Scientist: The target is the ribosomal silencing factor RsfS from Chloroflexota: MNQSLRDAAQDARLAVDLASEAIASDILLLDISTSSDFADYFVIMSASSVRQINSLSESIDKGLRDSGLTRHHKEGIASSGWVLLDFGDLIIHIFGIEQREHYNLESAWSQATEVIRLQ

The starting nanobody, numbered sequentially along its chain, is: QVQLVESGGGLVQPGGSLRLSCAASGFAVSSSLMYWVRQAPGKGPEWLSHMLGKRGLKKYTDSVKGRFTISRDNAKNTLYLQMNSLKPDDTAVYYCVAQPFDLDPGEYWGQGTQVTVSS

Computed backbone of the complex, before any changes:
């Protein structure tokens, strides 16, 4: 299968699995394709520490890269409690627990379809 | 220190246009989740539009989609809202709101700019 026909939904599900394996909490997959011009999915998760934010970032980045998906950008820093991994059609958000509540990103995208939610 | 300064509001007739500006300092608009929010008298805040990250992913609420355009100039560190086909119901104080990736958690609000649509 060539790269231009890649299924972003399968990439998003892989990101959920990677986050779950790395013990992220409150994992949420949103279909934002009807709400956004540039991306199809958000995967949002909580981490208990700065160290875990970094570990999740590395594990998800490596797991998606091994599947053939290269990251466009990494934004934010773990010590601020929000790191964003931009894979194009898939955007990964890793928050500290308090920062997840403060930013409340899923309410800003409230018209998005919730595809998966794992506690 | 983080500052957001809105400008460009005013009195306009129905069907008219205005362009709002939000000059930001203390953080990069391109490394943030940026919003336009309005508050009409006696109503709760309405989150109109967002712009996220380096690629500038955009979202609009249904009430303004097709009439309002969010944009930014990263070199001037300024966010814009082009408002066309204005209606009396668009009368409100308009706020620029920022959630920068690289700072402590929180929402940073400007002081707002008044838009009045009346004949």

Colleague: All structures and binding effects here are computed, not measured.

Scientist: The first mutant is L52I/G53D in CDR2. The binder's Leu52 lies against the target's Phe42 and Leu84, and Gly53 grazes target Glu75. What happens?

Colleague: It is a poorer predicted binder, with no reliable pose. The branched isoleucine may fit badly, or the aspartate may repel Glu75, but their effects can't be separated.

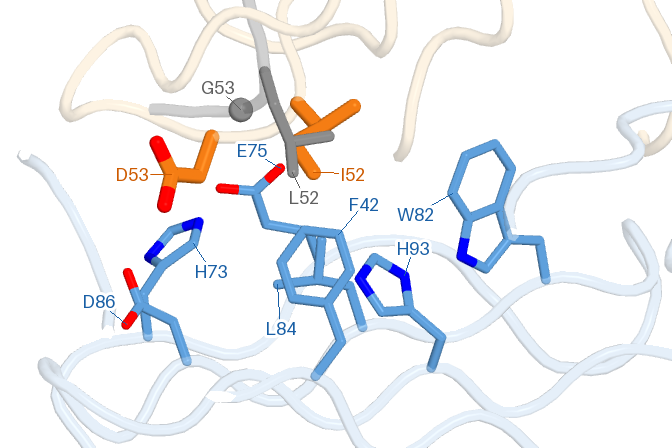
L52I/G53D near target Phe42, Glu75 and Leu84, with old side chains gray, new ones orange and target residues blue. Only one of the repeated predictions is pictured each time, with dashes for its possible hydrogen bonds; a bond that most other predictions lack is treated as absent in the text.

Scientist: What about L52E, changing only that leucine beside Phe42 and Leu84?

Colleague: This too is a poorer predicted binder, and its placement is uncertain. Burying a charge against hydrophobic side chains is probably costly. Leu52 stays.

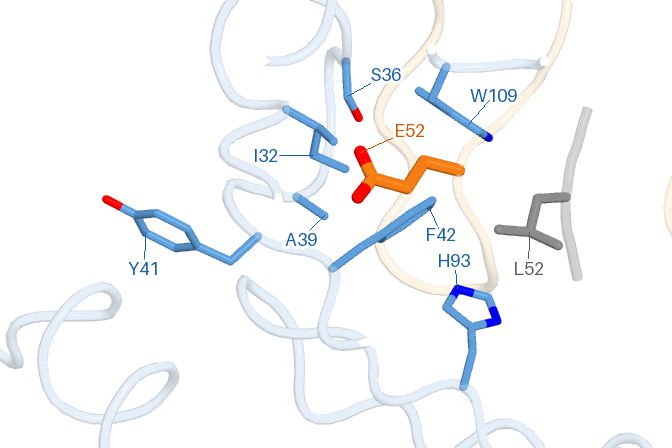
L52E, overlaid on the earlier pose, with target Ala39, Phe42 and Trp109.

Scientist: In CDR3, Gly106 only brushes the target's Tyr103. How does G106A fare?

Colleague: Predicted binding hardly changes, so the glycine remains. Alanine meets target His102 and Tyr103, but the binder's Pro105 loses its packing, which may cancel the gain.

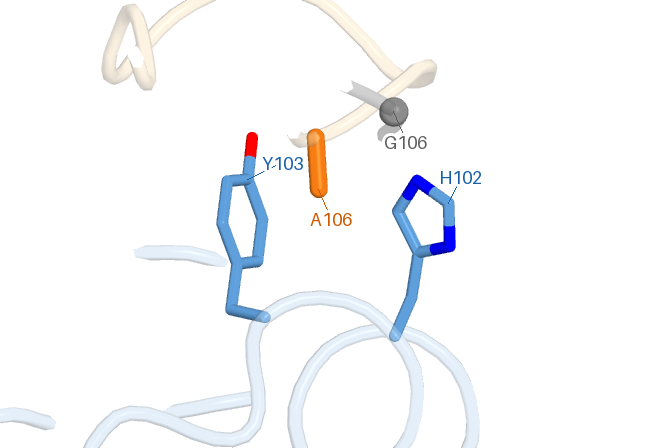
G106A with target His102 and Tyr103.

Scientist: CDR3's Phe101 covers target Glu75, Gly76, Trp82 and Leu84, and its backbone hydrogen-bonds to Ser80. What does F101N do?

Colleague: It gives a poorer predicted binder without a dependable pose. Asparagine is likely too small and polar to cover Trp82 and Leu84.

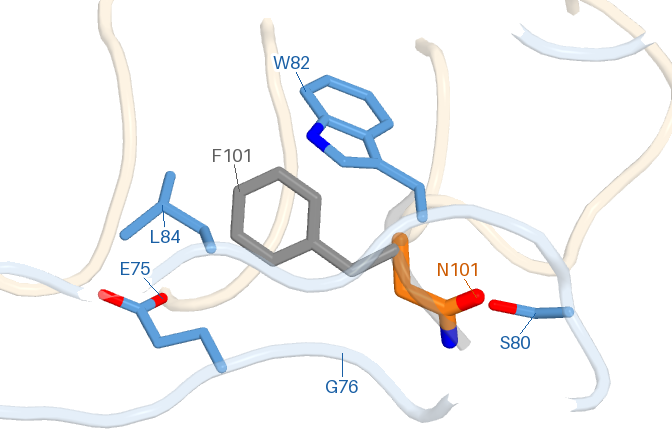
F101N, overlaid on the earlier pose, with target Glu75, Trp82 and Leu84.

Scientist: And P105F? That CDR3 proline rests on the target's Gln99 and Tyr103.

Colleague: The mutant is a poorer predicted binder, and no convincing complex emerges. The aromatic ring may be too bulky here. We still have the starting design.

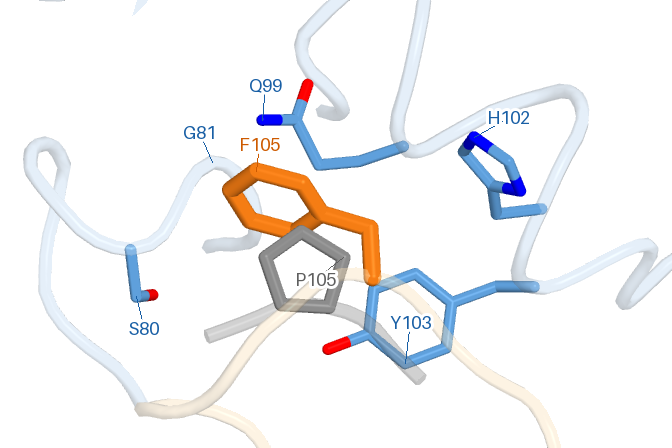
P105F with target Gln99, His102 and Tyr103.

Scientist: How about F101M, replacing the ring over target Trp82 and Leu84?

Colleague: That is a better predicted binder and becomes the running best. Methionine keeps the same contacts, while the binder's Leu52 trades target Phe42 for Trp82 and Trp109. A flexible hydrophobic chain may cover the patch while letting its neighbours settle.

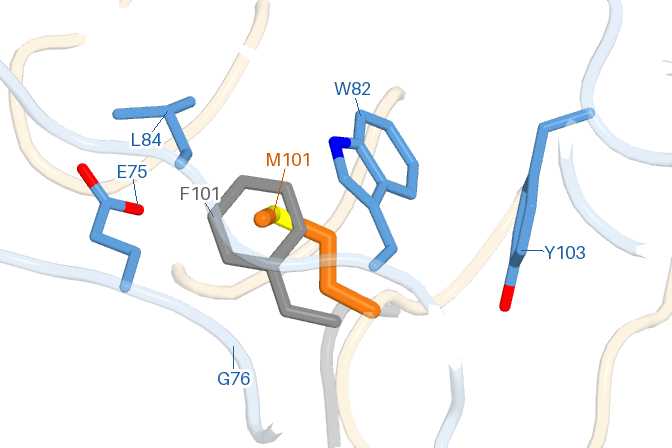
F101M with target Glu75, Trp82 and Leu84.

Scientist: The binder's own Gln99, in CDR3, leans on target Tyr103. What comes of Q99K?

Colleague: A better predicted binder, so it carries forward. Lysine still lies along Tyr103 and hydrogen-bonds to the backbone of target His102 and Tyr103. Its long reach and amino group probably suit those carbonyls.

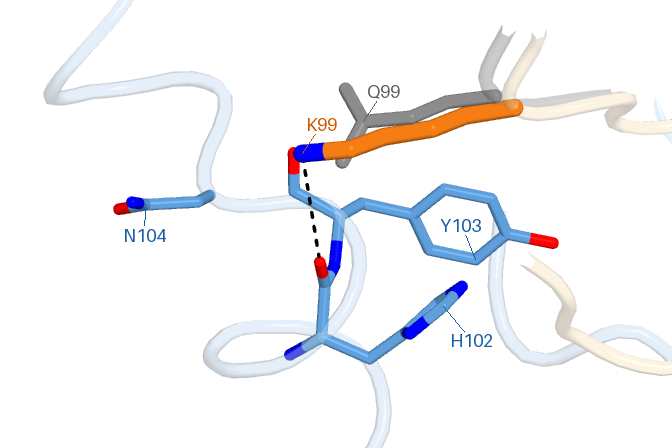
Q99K with target His102 and Tyr103.

Scientist: Next is K54I/K59N in CDR2. Lys54 contacts target His73 and Glu75, with a backbone hydrogen bond to Glu75, and Lys59 touches target Ser35 and Trp109.

Colleague: Together they make a better predicted binder, and both are kept. Ile54 preserves the lysine's contacts. Asn59 gives up Ser35, stays on Trp109 and hydrogen-bonds to the target's Ala108 backbone. That bond may help, but neither substitution can be credited alone.

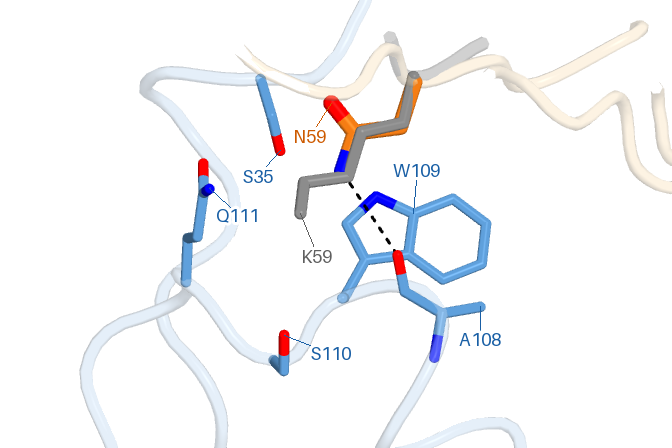
K59N with target Ser35, Ala108 and Trp109.

Scientist: CDR3's Asp102 skims target Ile77 and Ser80. Does D102L matter?

Colleague: It is about as good a predicted binder as the running best, and isn't adopted. Leucine settles against target Gly76 and Ile77, perhaps too peripherally to count.

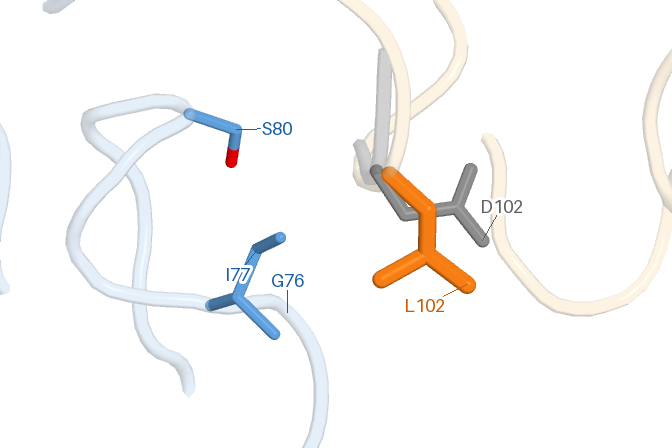
D102L with target Gly76, Ile77 and Ser80.

Scientist: The binder's Pro105 now sits against target His102. What about P105E?

Colleague: Predicted binding stays level, and proline is retained. Glutamate hydrogen-bonds to target Gln99 and, through its backbone, to His102, but it approaches the like-charged Glu98. The binder's Lys99 and Met101 also each lose a hydrogen bond, so gains and losses plausibly balance.

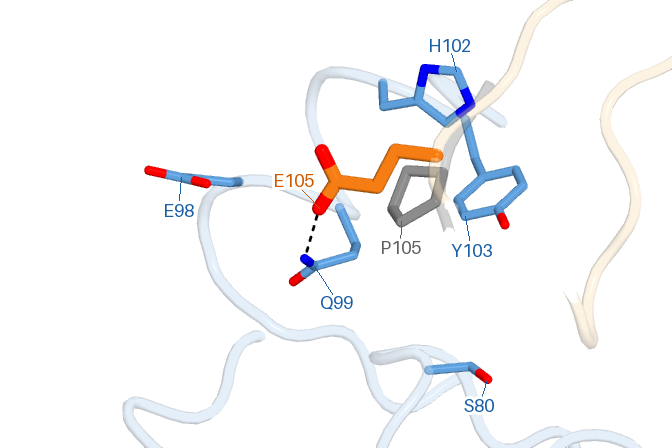
P105E with target Glu98, Gln99 and His102.

Scientist: Gly56 in CDR2 has no lasting contact with the target. What happens with G56Q?

Colleague: The result is a poorer predicted binder. Glutamine merely brushes target Phe38, so contacts don't explain it. The loop may need a backbone shape that glycine adopts more easily.

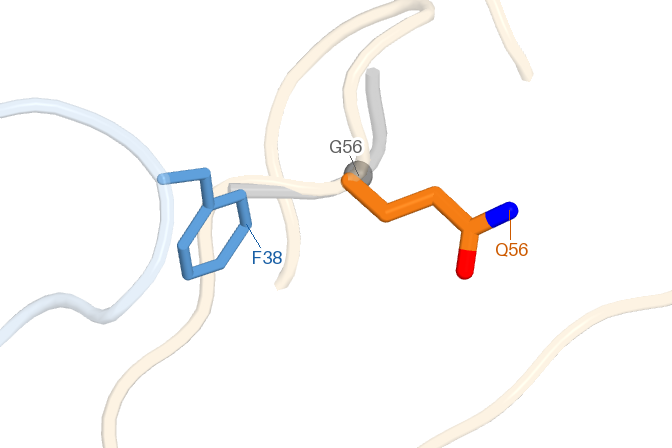
G56Q with target Phe38.

Scientist: And I54F, where the binder's isoleucine lies on target His73 and Glu75?

Colleague: It is neither a better nor a poorer predicted binder, so Ile54 stays. Phenylalanine keeps the same packing and backbone bond, suggesting that extra bulk is tolerated but adds little.

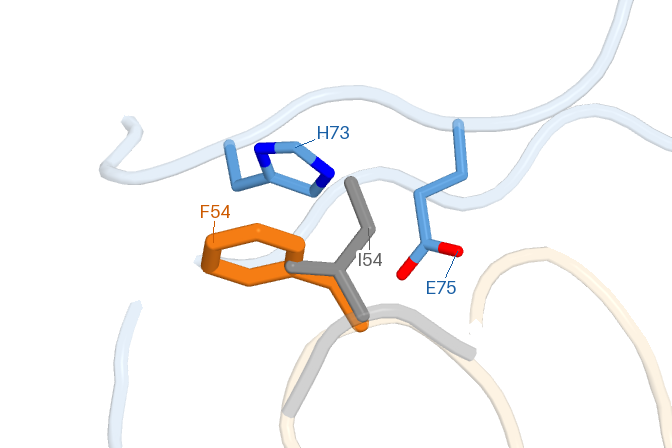
I54F with target His73 and Glu75.

Scientist: Now I54N/N59L. Ile54 has those same partners, while Asn59 bonds to the target's Ala108 backbone and touches Trp109.

Colleague: This is a far poorer predicted binder. Asn54 holds Glu75 but loses His73. Leu59 contacts Ser35 and Trp109, yet its side chain cannot hydrogen-bond to Ala108, and the binder's His50 loses its bond there too. Those lost bonds are a likely cause, though either substitution could contribute.

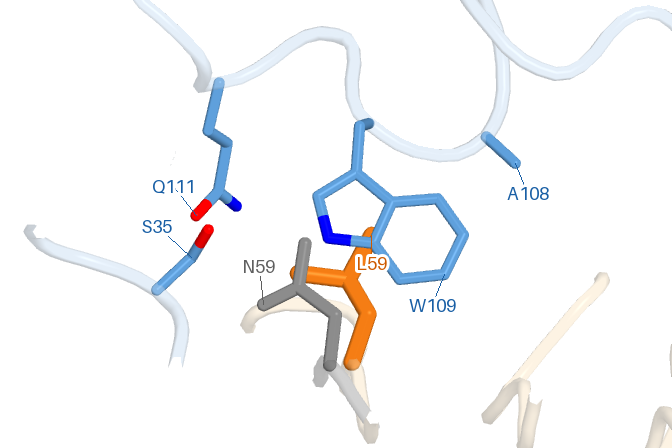
N59L with target Ser35, Ala108 and Trp109.

Scientist: Tyr35, by the binder's CDR1, makes only glancing contact with target Tyr103 and Ala108. What does Y35R give?

Colleague: A better predicted binder, which takes over as the running best. Arginine makes no consistent target contact, and the binder's His50 loses its bond to Ala108. The contacts leave this gain unexplained.

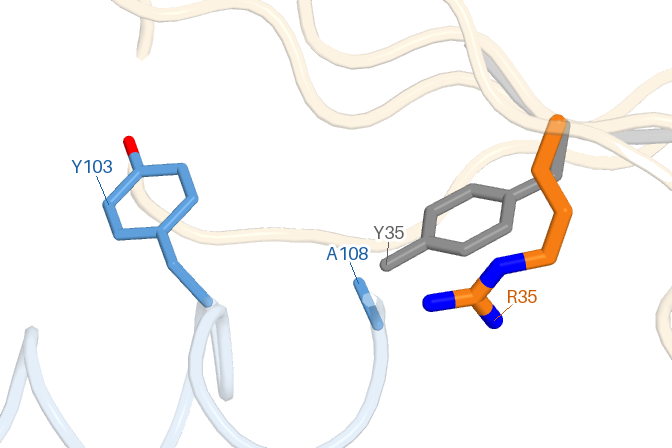
Y35R with target Tyr103 and Ala108.

Scientist: CDR2's Arg55 forms a salt bridge with target Asp86, hydrogen-bonds to the backbone of Phe38 and Gly88, and touches His73. How does R55G do?

Colleague: It is a much poorer predicted binder. Glycine makes only a backbone bond to target Glu75, and the pose shifts, with the binder's Leu33 leaving target Trp82 and Leu52 leaving Leu84. The arginine probably anchors this loop.

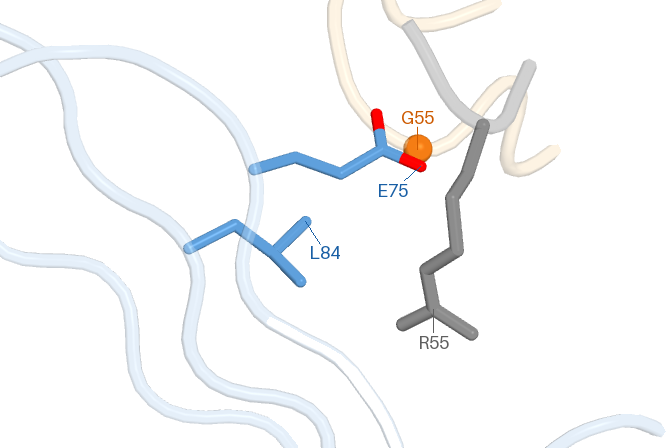
R55G with target Glu75 and Leu84, the old binder overlaid on the new pose.

Scientist: What about L103G? That CDR3 leucine scarcely reaches target Ser80 and Tyr103.

Colleague: The mutant is a better predicted binder, and the glycine is carried forward. It makes just as little contact, but the binder's Lys99 now packs against target His102, and Pro105 swaps packing there for a backbone hydrogen bond. A freer loop may seat its other residues better.

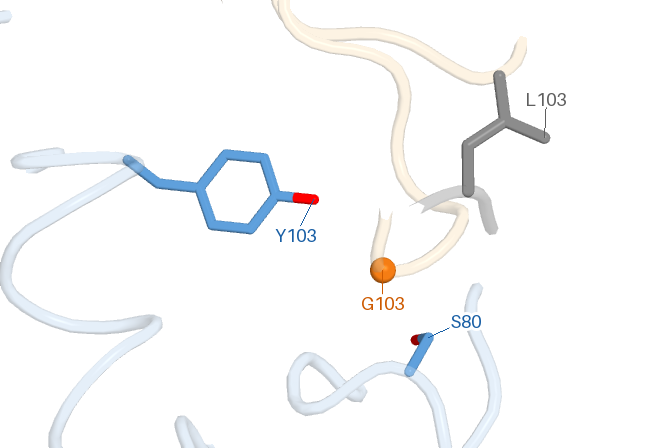
L103G with target Ser80 and Tyr103.

Scientist: And R55L, replacing the binder's arginine that engages target Asp86, Phe38, Gly88 and His73?

Colleague: That makes a far poorer predicted binder. Leucine only rests against Asp86, without the salt bridge or hydrogen bonds. As glycine also fares badly, the charged guanidinium group seems to matter more than simply filling space.

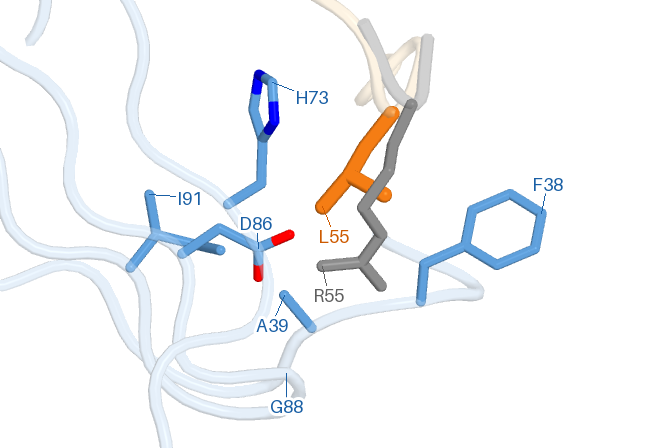
R55L with target Phe38, Asp86 and Gly88.

Scientist: The binder's Asn59 still bonds to target Ala108 and contacts Trp109. What does N59F do?

Colleague: Here is a much poorer predicted binder. Phenylalanine touches Ser35 and Trp109, but the Ala108 bond disappears, as does the binder's Pro105 bond to target His102. With this substitution isolated, hydrophobic packing looks like a poor replacement for asparagine's hydrogen bond.

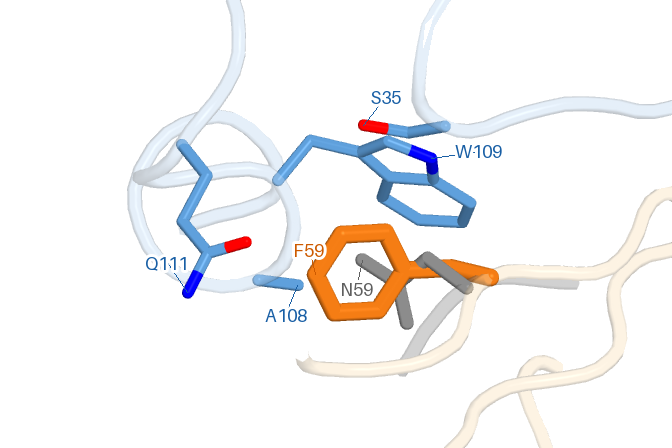
N59F with target Ser35, Ala108 and Trp109.

Scientist: Which design is best overall?

Colleague: The one carrying Y35R/K54I/K59N/Q99K/F101M/L103G. It is a far better predicted binder than the start, with a confidently modelled interface: QVQLVESGGGLVQPGGSLRLSCAASGFAVSSSLMRWVRQAPGKGPEWLSHMLGIRGLKNYTDSVKGRFTISRDNAKNTLYLQMNSLKPDDTAVYYCVAKPMDGDPGEYWGQGTQVTVSS

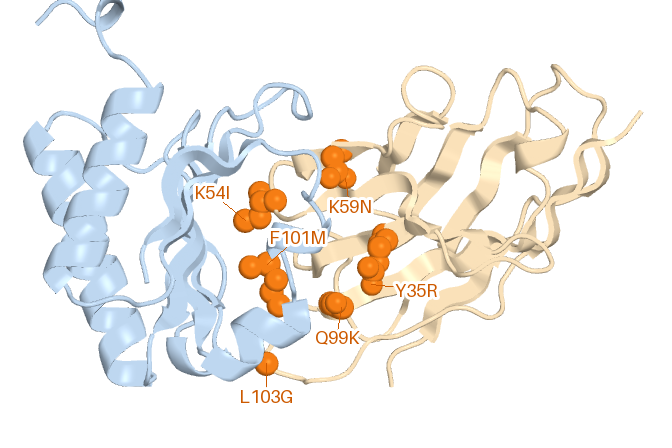
The final complex, with the target pale blue, the binder pale orange and side chains that differ from the start as orange spheres.

Scientist: So what does this target want from a binder?

Colleague: The predictions favor hydrophobic cover for its Trp82, Leu84 and Trp109, supplied by the binder's Leu52 and Met101. Around that, they favor well-placed hydrogen-bond donors: Arg55 for target Asp86 and the Phe38 and Gly88 backbone, Asn59 for the Ala108 backbone, and Lys99 for the His102 backbone. Binder position 54 accepts isoleucine or phenylalanine, and glycine is preferred at 56 and 103. Arginine is favored at 35, for unclear reasons.

The predictions argue against a negative charge at binder position 52, a small polar residue at 101, a bulky ring at 105, removing Arg55, or making 59 hydrophobic. Added contacts at 102 and 106 bring no predicted benefit.